Side-chain preferences of a minibinder against a SnoaL-like protein

The binder covers a broad surface of a SnoaL-like protein from Promicromonosporaceae, made up of several β-strands and the loops and helices that border them. Much of this surface is hydrophobic, with charged side chains and backbone polar groups around its margins. The binder is a helical miniprotein of 66 residues. Every structure and every judgement of binding here comes from computation rather than experiment.

Target sequence: MTTTRLSAHDLIDGWGRLWNGELGLAPWLVTDDFTIRFGNPALAADADALRGPEALAEFIGAFRAGRDGLRYATTVERSGPGHAVCVWRADDDAAGVRVGGIDVFDLGDDGRAAHVWSVTAGRPLA

Starting binder sequence: SNDELRELLEKALDFQKEAKDEDYDNYVKFYGGKEYFDDFFDEDDGKYKKFADEAKDKIDEILDRD

Predicted structure:
């Protein structure tokens, strides 16, 4: 039986949709032992213990609470065997917020994200 | 190019670190709670530096494979 591998394009498109609130996507996008690290104080305390897709979905859902206008856009910057790099921006028009960042993905054998390092700039990178 | 990816990561890390001086209101609006902000960024061997070093190391690893 041939196992379908998730492409970097589909992963990063899905990643954007996940952070936009499609929380049911998490088990299709990240591995069962998934971890994520954030370089910001608001997220790091809770995220460092996060493991797997259910915890990730709960984390994102909690983050989005009270940020009704929050919208992410993601773009593949680089991809290859076992890795991907995403450039993203987030906008919240109601709050007057524009930020950006870069996510560095370490991938499992099926193309799902196993580990992510997420960098948030205080402004869009482009 | 490989140099462009490194520069993009360094730019993002610089903007993240500089948020308290240049984009403070925007960063705090997005993340909330400024009471943790100074402790995270003010230490030479603190959590931000450890994170930044790990991110740079991962990018270098990626570029060595490609």
């Amino acid at each position: 039986m041939t196992t379908t591998r998730l492409s970097a394009h589909d992963l990063i498109d899905g990643w954007g949709r996940l952070w936009n609130g499609e929380l049911g996507l998490a088990p299709w996008l990240v591995t069962d032992d998934f971890t994520i690290r954030f370089g910001n104080p608001a997220l790091a305390a809770d995220a460092d213990a996060l493991r797997g897709p259910e915890a990730l979905a709960e984390f994102i859902g909690a983050f989005r609470a009270g940020r009704d206008g929050l919208r992410y856009a993601t773009t593949v910057e680089r991809s290859g065997p076992g890795h991907a790099v995403c450039v993203w921006r987030a906008d919240d028009d109601a709050a007057g917020v524009r930020v950006g960042g870069i996510d560095v993905f370490d991938l499992g054998d099926d193309g799902r994200a196993a580990h992510v390092w997420s960098v948030t700039a205080g402004r869009p990178l482009a | 190019s490989n140099d462009e990816l490194r520069e993009l990561l360094e730019k993002a890390l610089d903007f993240q670190k500089e948020a308290k001086d240049e984009d403070y209101d925007n960063y705090v609006k997005f993340y909330g709670g400024k009471e943790y902000f100074d402790d995270f960024f003010d230490e030479d061997d603190g959590k931000y530096k450890k994170f930044a070093d790990e991110a740079k190391d991962k990018i270098d690893e990626i570029l060595d494979r490609d």

In the starting model, the binder's first helix lies across target V119 and L125. Its second helix sets F30 and Y31 against a patch that includes target F63 and T120, its third meets the loop around target P41, and its fourth runs over target R37, V104 and W117. Each variant is compared with the parent sequence, meaning the best design found up to that point. Swaps always refer to binder positions.

(1) N26Q lengthens an amide in the second helix, where the asparagine hydrogen-bonds to the backbone of target R98 and G122. The variant is predicted to bind the target about as well as the parent sequence, which stays in place. Q26 keeps both bonds and adds packing against target V97, R98 and V99, while binder D23 stops packing on target R123. The gain and the loss may roughly cancel.

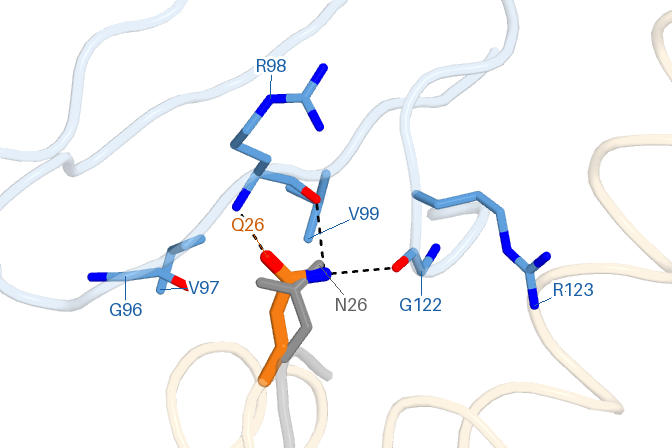
N26Q beside target R98 and G122, with the old side chain in gray, the new one in orange and target residues in blue. Dashes in these pictures mark polar contacts in a single prediction; the description keeps to bonds found in a majority of the models.

(2) F51Y adds a hydroxyl to a ring in the fourth helix that sits between target residues 37 to 39 and 117 to 119. I'd call F51Y a predicted loser for binding, and it is dropped. The tyrosine keeps the first stretch but loses W117, S118 and V119, and binder L5, L8 and A12 each give up a contact. The site probably has neither room nor a partner for the hydroxyl, so the ring no longer bridges the two stretches.

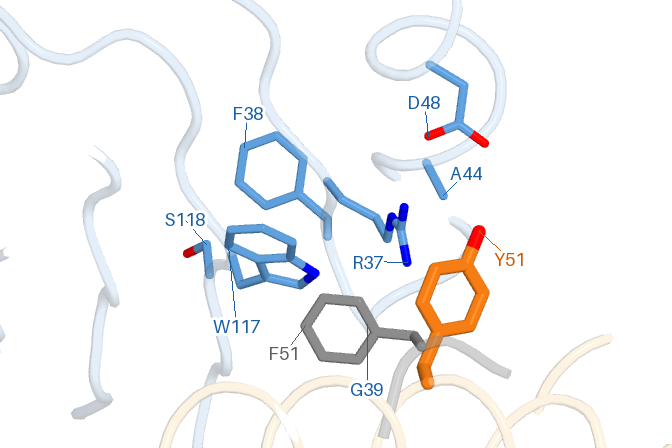
F51Y among target R37, F38, G39, W117 and S118.

(3) F15L/K47Y changes two distant positions. F15 rests on target A121, R123 and L125, whereas K47, in the fourth helix, makes no lasting contact. Predicted binding improves, and the double variant becomes the parent sequence. L15 retains A121 and R123, while Y47 hydrogen-bonds to the backbone of target F38 and packs on target A44. Binder K50 also comes near the like charge of target R37. Putting an idle position to use is a plausible source of the gain, but this variant cannot separate the two swaps.

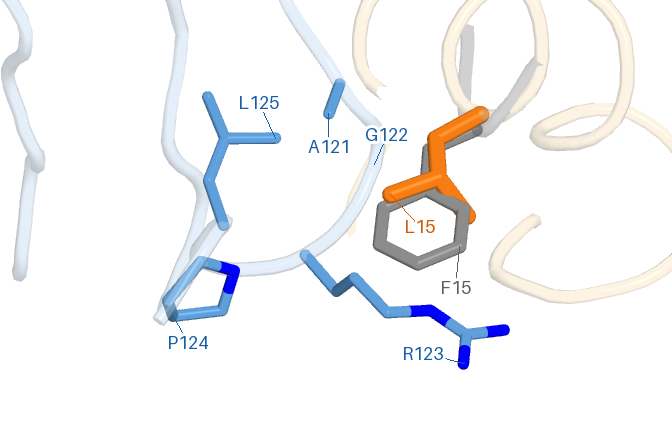
F15L next to target A121, R123 and L125.

(4) K58Y replaces a fourth-helix lysine that lies along target V104, D106 and W117 and forms a salt bridge with D106. Introduced into the parent sequence, the swap is expected to impair binding, and it is not kept. Y58 still packs on D106 and W117, but the salt bridge and the V104 contact are gone. Lysine likely suits this spot because its flexible carbon chain covers hydrophobic surface while its tip pairs with the acid.

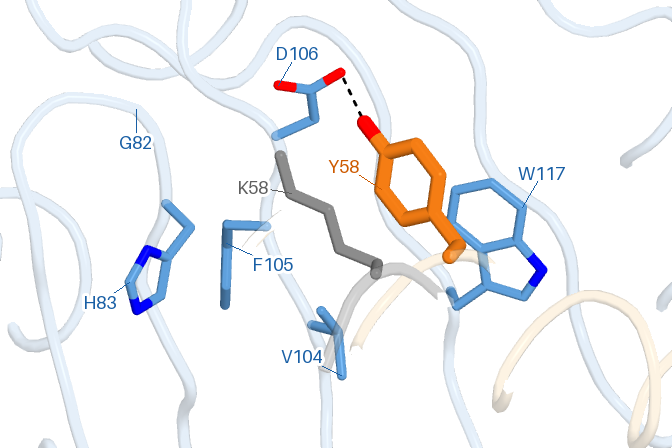
K58Y near target V104, D106 and W117.

(5) L13N/E54S alters one residue in the first helix and one in the fourth. L13 packs on target V119, and E54 forms a salt bridge with target R37 while packing on and hydrogen-bonding to target W117. The modelled interface is far poorer than that of the parent sequence, so both swaps are discarded. N13 only grazes V119, and S54 hydrogen-bonds to R37 and W117 without the charge pairing or the packing. A new salt bridge from binder E18 to target R123 does not compensate. Weaker hydrophobic contact, the lost charge or both could be responsible.

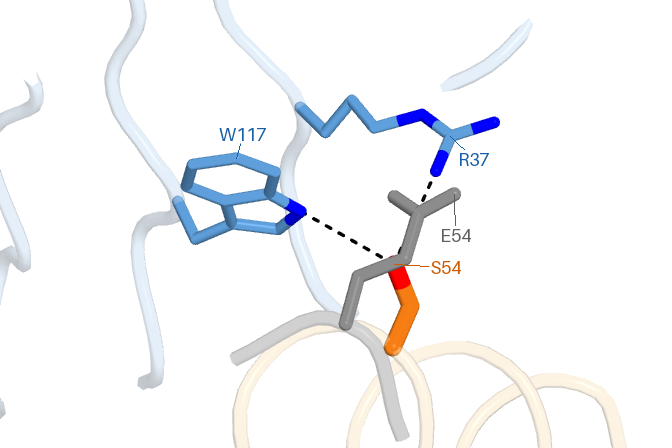
E54S with target R37 and W117.

(6) L9W/R65N enlarges a first-helix leucine that touches target I102 and replaces an arginine near the binder's C-terminus that hydrogen-bonds to the backbone of target P81. The variant is predicted to bind the target worse and is set aside. W9 spreads over I102, V104 and V119, but N65 holds no stable contact, and binder L8 loses target L125. The bulky ring may crowd the helix, or the missing hydrogen bond may matter. In either case, wider contact at one position does not guarantee a better interface.

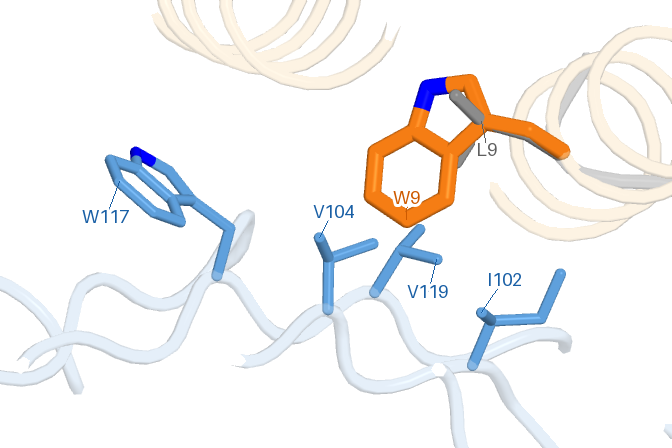
L9W against target I102, V104 and V119.

(7) K29R exchanges one positive side chain for another in the second helix, where the lysine packs on target V97. On the prediction, I'd count K29R as a loss for binding, and the lysine stays. R29 merely brushes target A95, G96 and V97. Its broad guanidinium group finds no acidic partner there and seems to lie less well on the valine, although this contact change is a thin explanation.

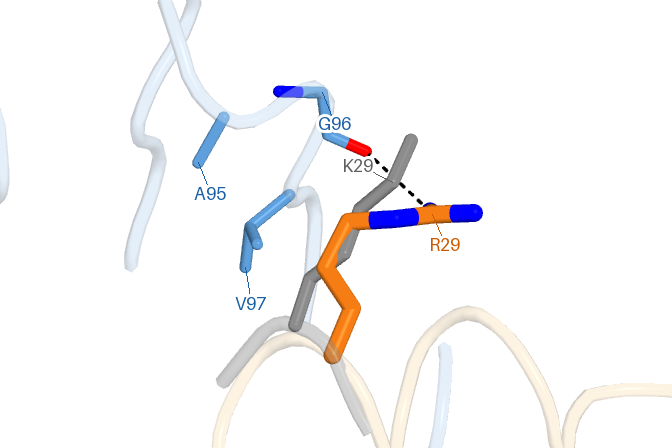
K29R beside target A95, G96 and V97.

(8) D23V puts a branched hydrophobic residue in place of a second-helix aspartate that packs on target G122 and R123 and forms a salt bridge with R123. Computed binding worsens sharply, and the swap is rejected. V23 touches only G122, and binder L8, A12 and K29 each lose a contact. The missing charge pair is the likeliest cause, perhaps compounded by valine's modest helix propensity.

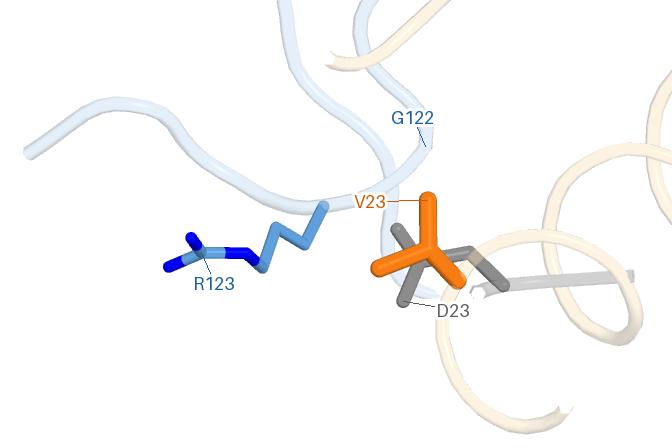
D23V near target G122 and R123.

(9) D23L tries a longer hydrophobic side chain in place of the same aspartate, the partner of target R123. This change is predicted to impair binding, though less severely than the valine, and D23 remains. L23 makes no persistent contact with the target, and binder Y31 and Y47 lose their hydrogen bonds to target T120 and F38, respectively. Together, the two variants suggest that this position needs its negative charge more than it needs hydrophobic bulk.

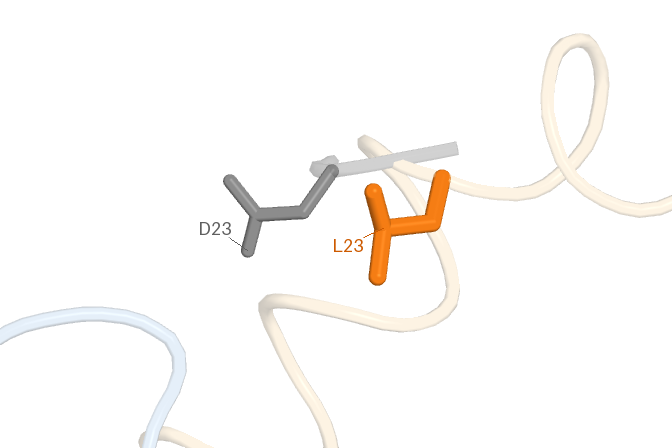
D23L, with the old binder superimposed on the new pose and no target residue near enough to be drawn.

(10) Q16N/K29L shortens a first-helix amide and removes a charge from the second helix. Q16 hydrogen-bonds to the backbone of target G39 and T120 and packs on both and on V119, while K29 rests on target V97. The predicted interface falls below that of the parent sequence, and neither swap is retained. N16 preserves both hydrogen bonds but packs only on T120, and L29 makes just glancing contact with target R67, A95 and V97. Both positions lose packing, so the decline cannot be assigned to either alone.

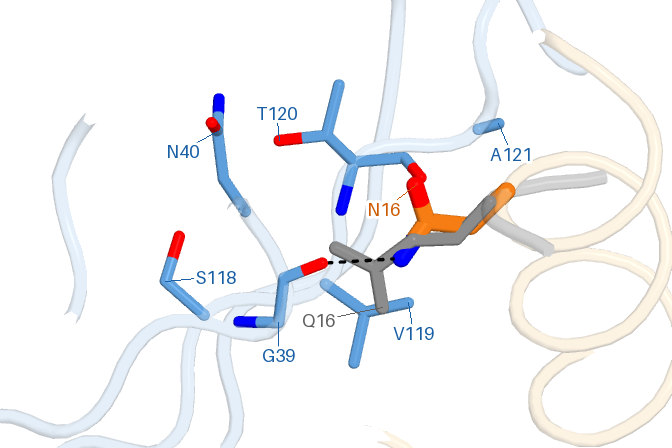
Q16N among target G39, V119 and T120.

(11) Y27M replaces a second-helix tyrosine that packs on and hydrogen-bonds to target N40. The variant is predicted to bind the target better and becomes the parent sequence. M27 leaves N40 and settles on target T120, A121 and G122. Binder N26 gains packing on G122, F30 reaches target W88, and Y47 adds a hydrogen bond to target D48. A flexible, nonpolar chain probably fits this run of small residues better than a rigid ring does, enough to outweigh the lost bond to N40.

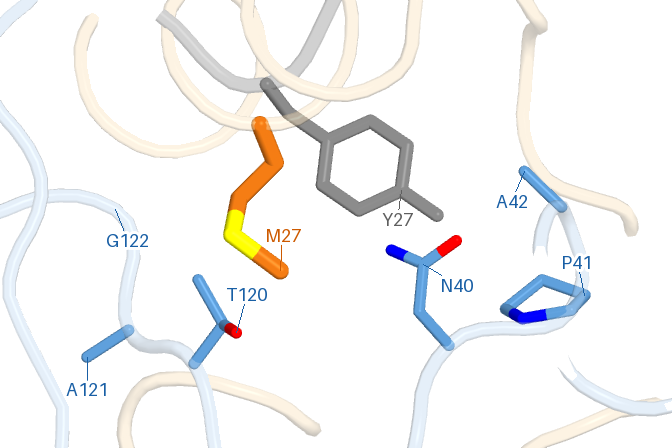
Y27M with target N40, T120, A121 and G122.

(12) Y47L substitutes an aliphatic residue for the tyrosine that packs on target A44 and hydrogen-bonds to target D48 and the backbone of F38. I'd call Y47L a heavy loser for predicted binding, and the tyrosine is kept. L47 has no consistent contact with the target, and binder Q16, N26 and F30 also lose some packing. Leucine is shorter and its side chain cannot hydrogen-bond, so lost reach and lost polarity may both contribute.

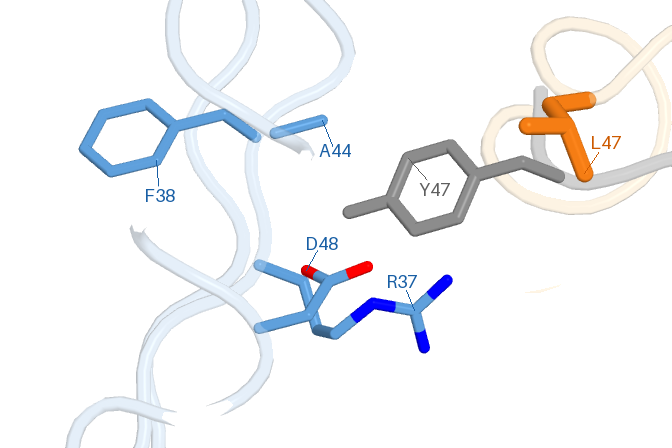
Y47L near target F38, A44 and D48.

(13) N26Q is tried again, now with M27 as its neighbour. Here the asparagine hydrogen-bonds to the backbone of target R98 and G122 and packs on G122. Predicted binding improves, and the variant takes over as the parent sequence. Q26 bonds to the backbone of target G96 and R98 and packs on V97, R98 and G122, while binder K29 lets go of V97. The swap was neutral in the first variant, so its value depends on context. M27 may help position the longer amide, although the parent sequence has also acquired L15 and Y47 since then.

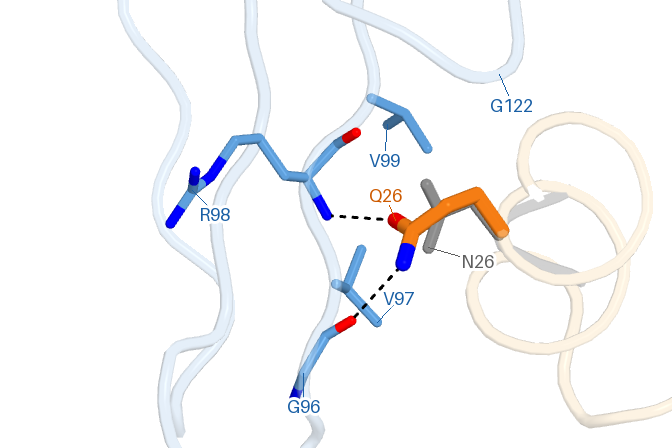
N26Q alongside target G96, V97, R98 and G122.

(14) K11R changes a first-helix lysine that hydrogen-bonds to the backbone of target L125. The swap is expected to weaken binding and is not carried forward. R11 makes only marginal contact with L125, and the hydrogen bond disappears. The charge is unchanged, which suggests that the length and compact tip of lysine are what fit this site.

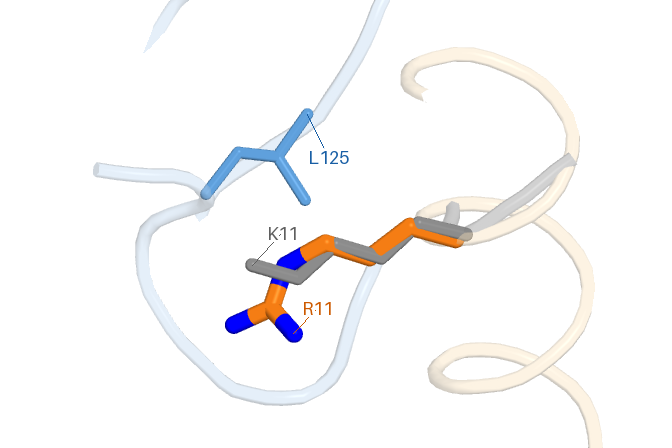
K11R next to target L125.

(15) Y47F removes only the hydroxyl from the tyrosine, which now packs on target R37, A44 and D48 and hydrogen-bonds to D48 and the backbone of F38. The computed interface is much worse than that of the parent sequence, and the swap is dropped. F47 loses both bonds and shifts onto target G39, N40, P41 and A44, while binder F40 loses A44 and binder Y48 loses G39. The hydroxyl appears to anchor the ring, which otherwise intrudes on its neighbours' contacts.

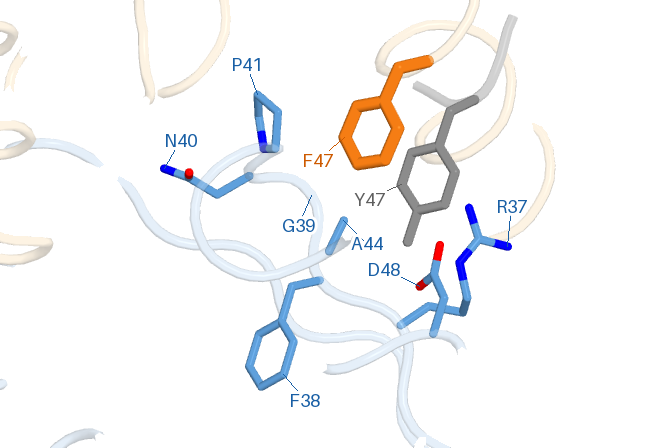
Y47F among target F38, G39, P41, A44 and D48.

(16) K11A/Y47D replaces both the lysine bonded to the backbone of target L125 and the tyrosine bonded to target F38 and D48. The variant is predicted to bind the target worse, leaving the parent sequence unchanged. Neither A11 nor D47 keeps a regular contact. Both are probably too short, and an aspartate is also a poor match for target D48. The contacts do not explain why this pair costs less than Y47L or Y47F alone.

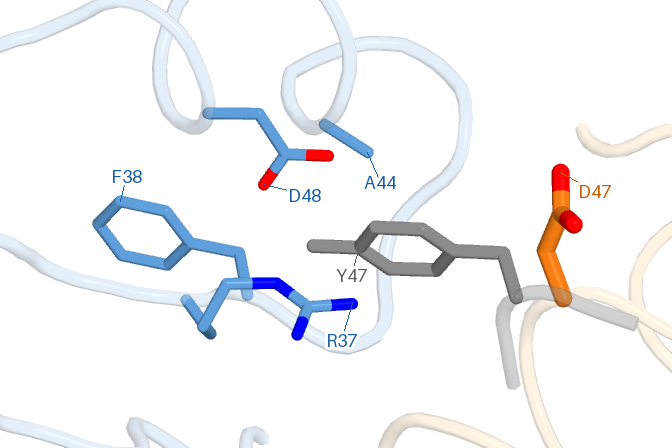
Y47D near target R37, F38, A44 and D48.

The best design is the thirteenth variant, which carries F15L/N26Q/Y27M/K47Y. It is predicted to bind far better than the starting design, and its interface is modelled with confidence.

Final binder sequence: SNDELRELLEKALDLQKEAKDEDYDQMVKFYGGKEYFDDFFDEDDGYYKKFADEAKDKIDEILDRD

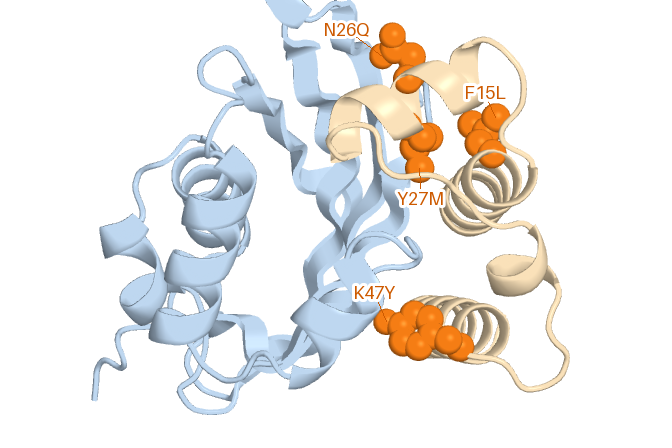
The final complex, with the target in pale blue, the binder in pale orange and the side chains that differ from the start as orange spheres.

The predictions favor a binder that combines a close-fitting hydrophobic core with well-placed polar anchors. Binder F30 and Y31 cover the patch around target F63 and T120, and L5, L8, L9, A12 and L13 line the first helix's contact face, although most of these are never varied. Position 51 is best served by a plain phenyl ring spanning target R37 to V119. Position 27 prefers methionine to tyrosine against target T120 to G122, and with it in place, glutamine is preferred at 26, where it reaches the backbone of target G96 and R98.

Among the anchors, the predictions favor tyrosine at 47, with its hydroxyl bonded to target F38 and D48, aspartate at 23 facing target R123, lysine at 58 facing target D106, and lysine at 11 on the backbone of target L125. Binder Q16 and E54 also appear worth keeping, and L15 is compatible with the best design, but each is tested only as part of a pair. The changes to avoid are hydrophobic residues at 23, loss of the hydroxyl at 47, an added hydroxyl at 51, tyrosine at 58, and arginine in place of lysine at 11 or 29.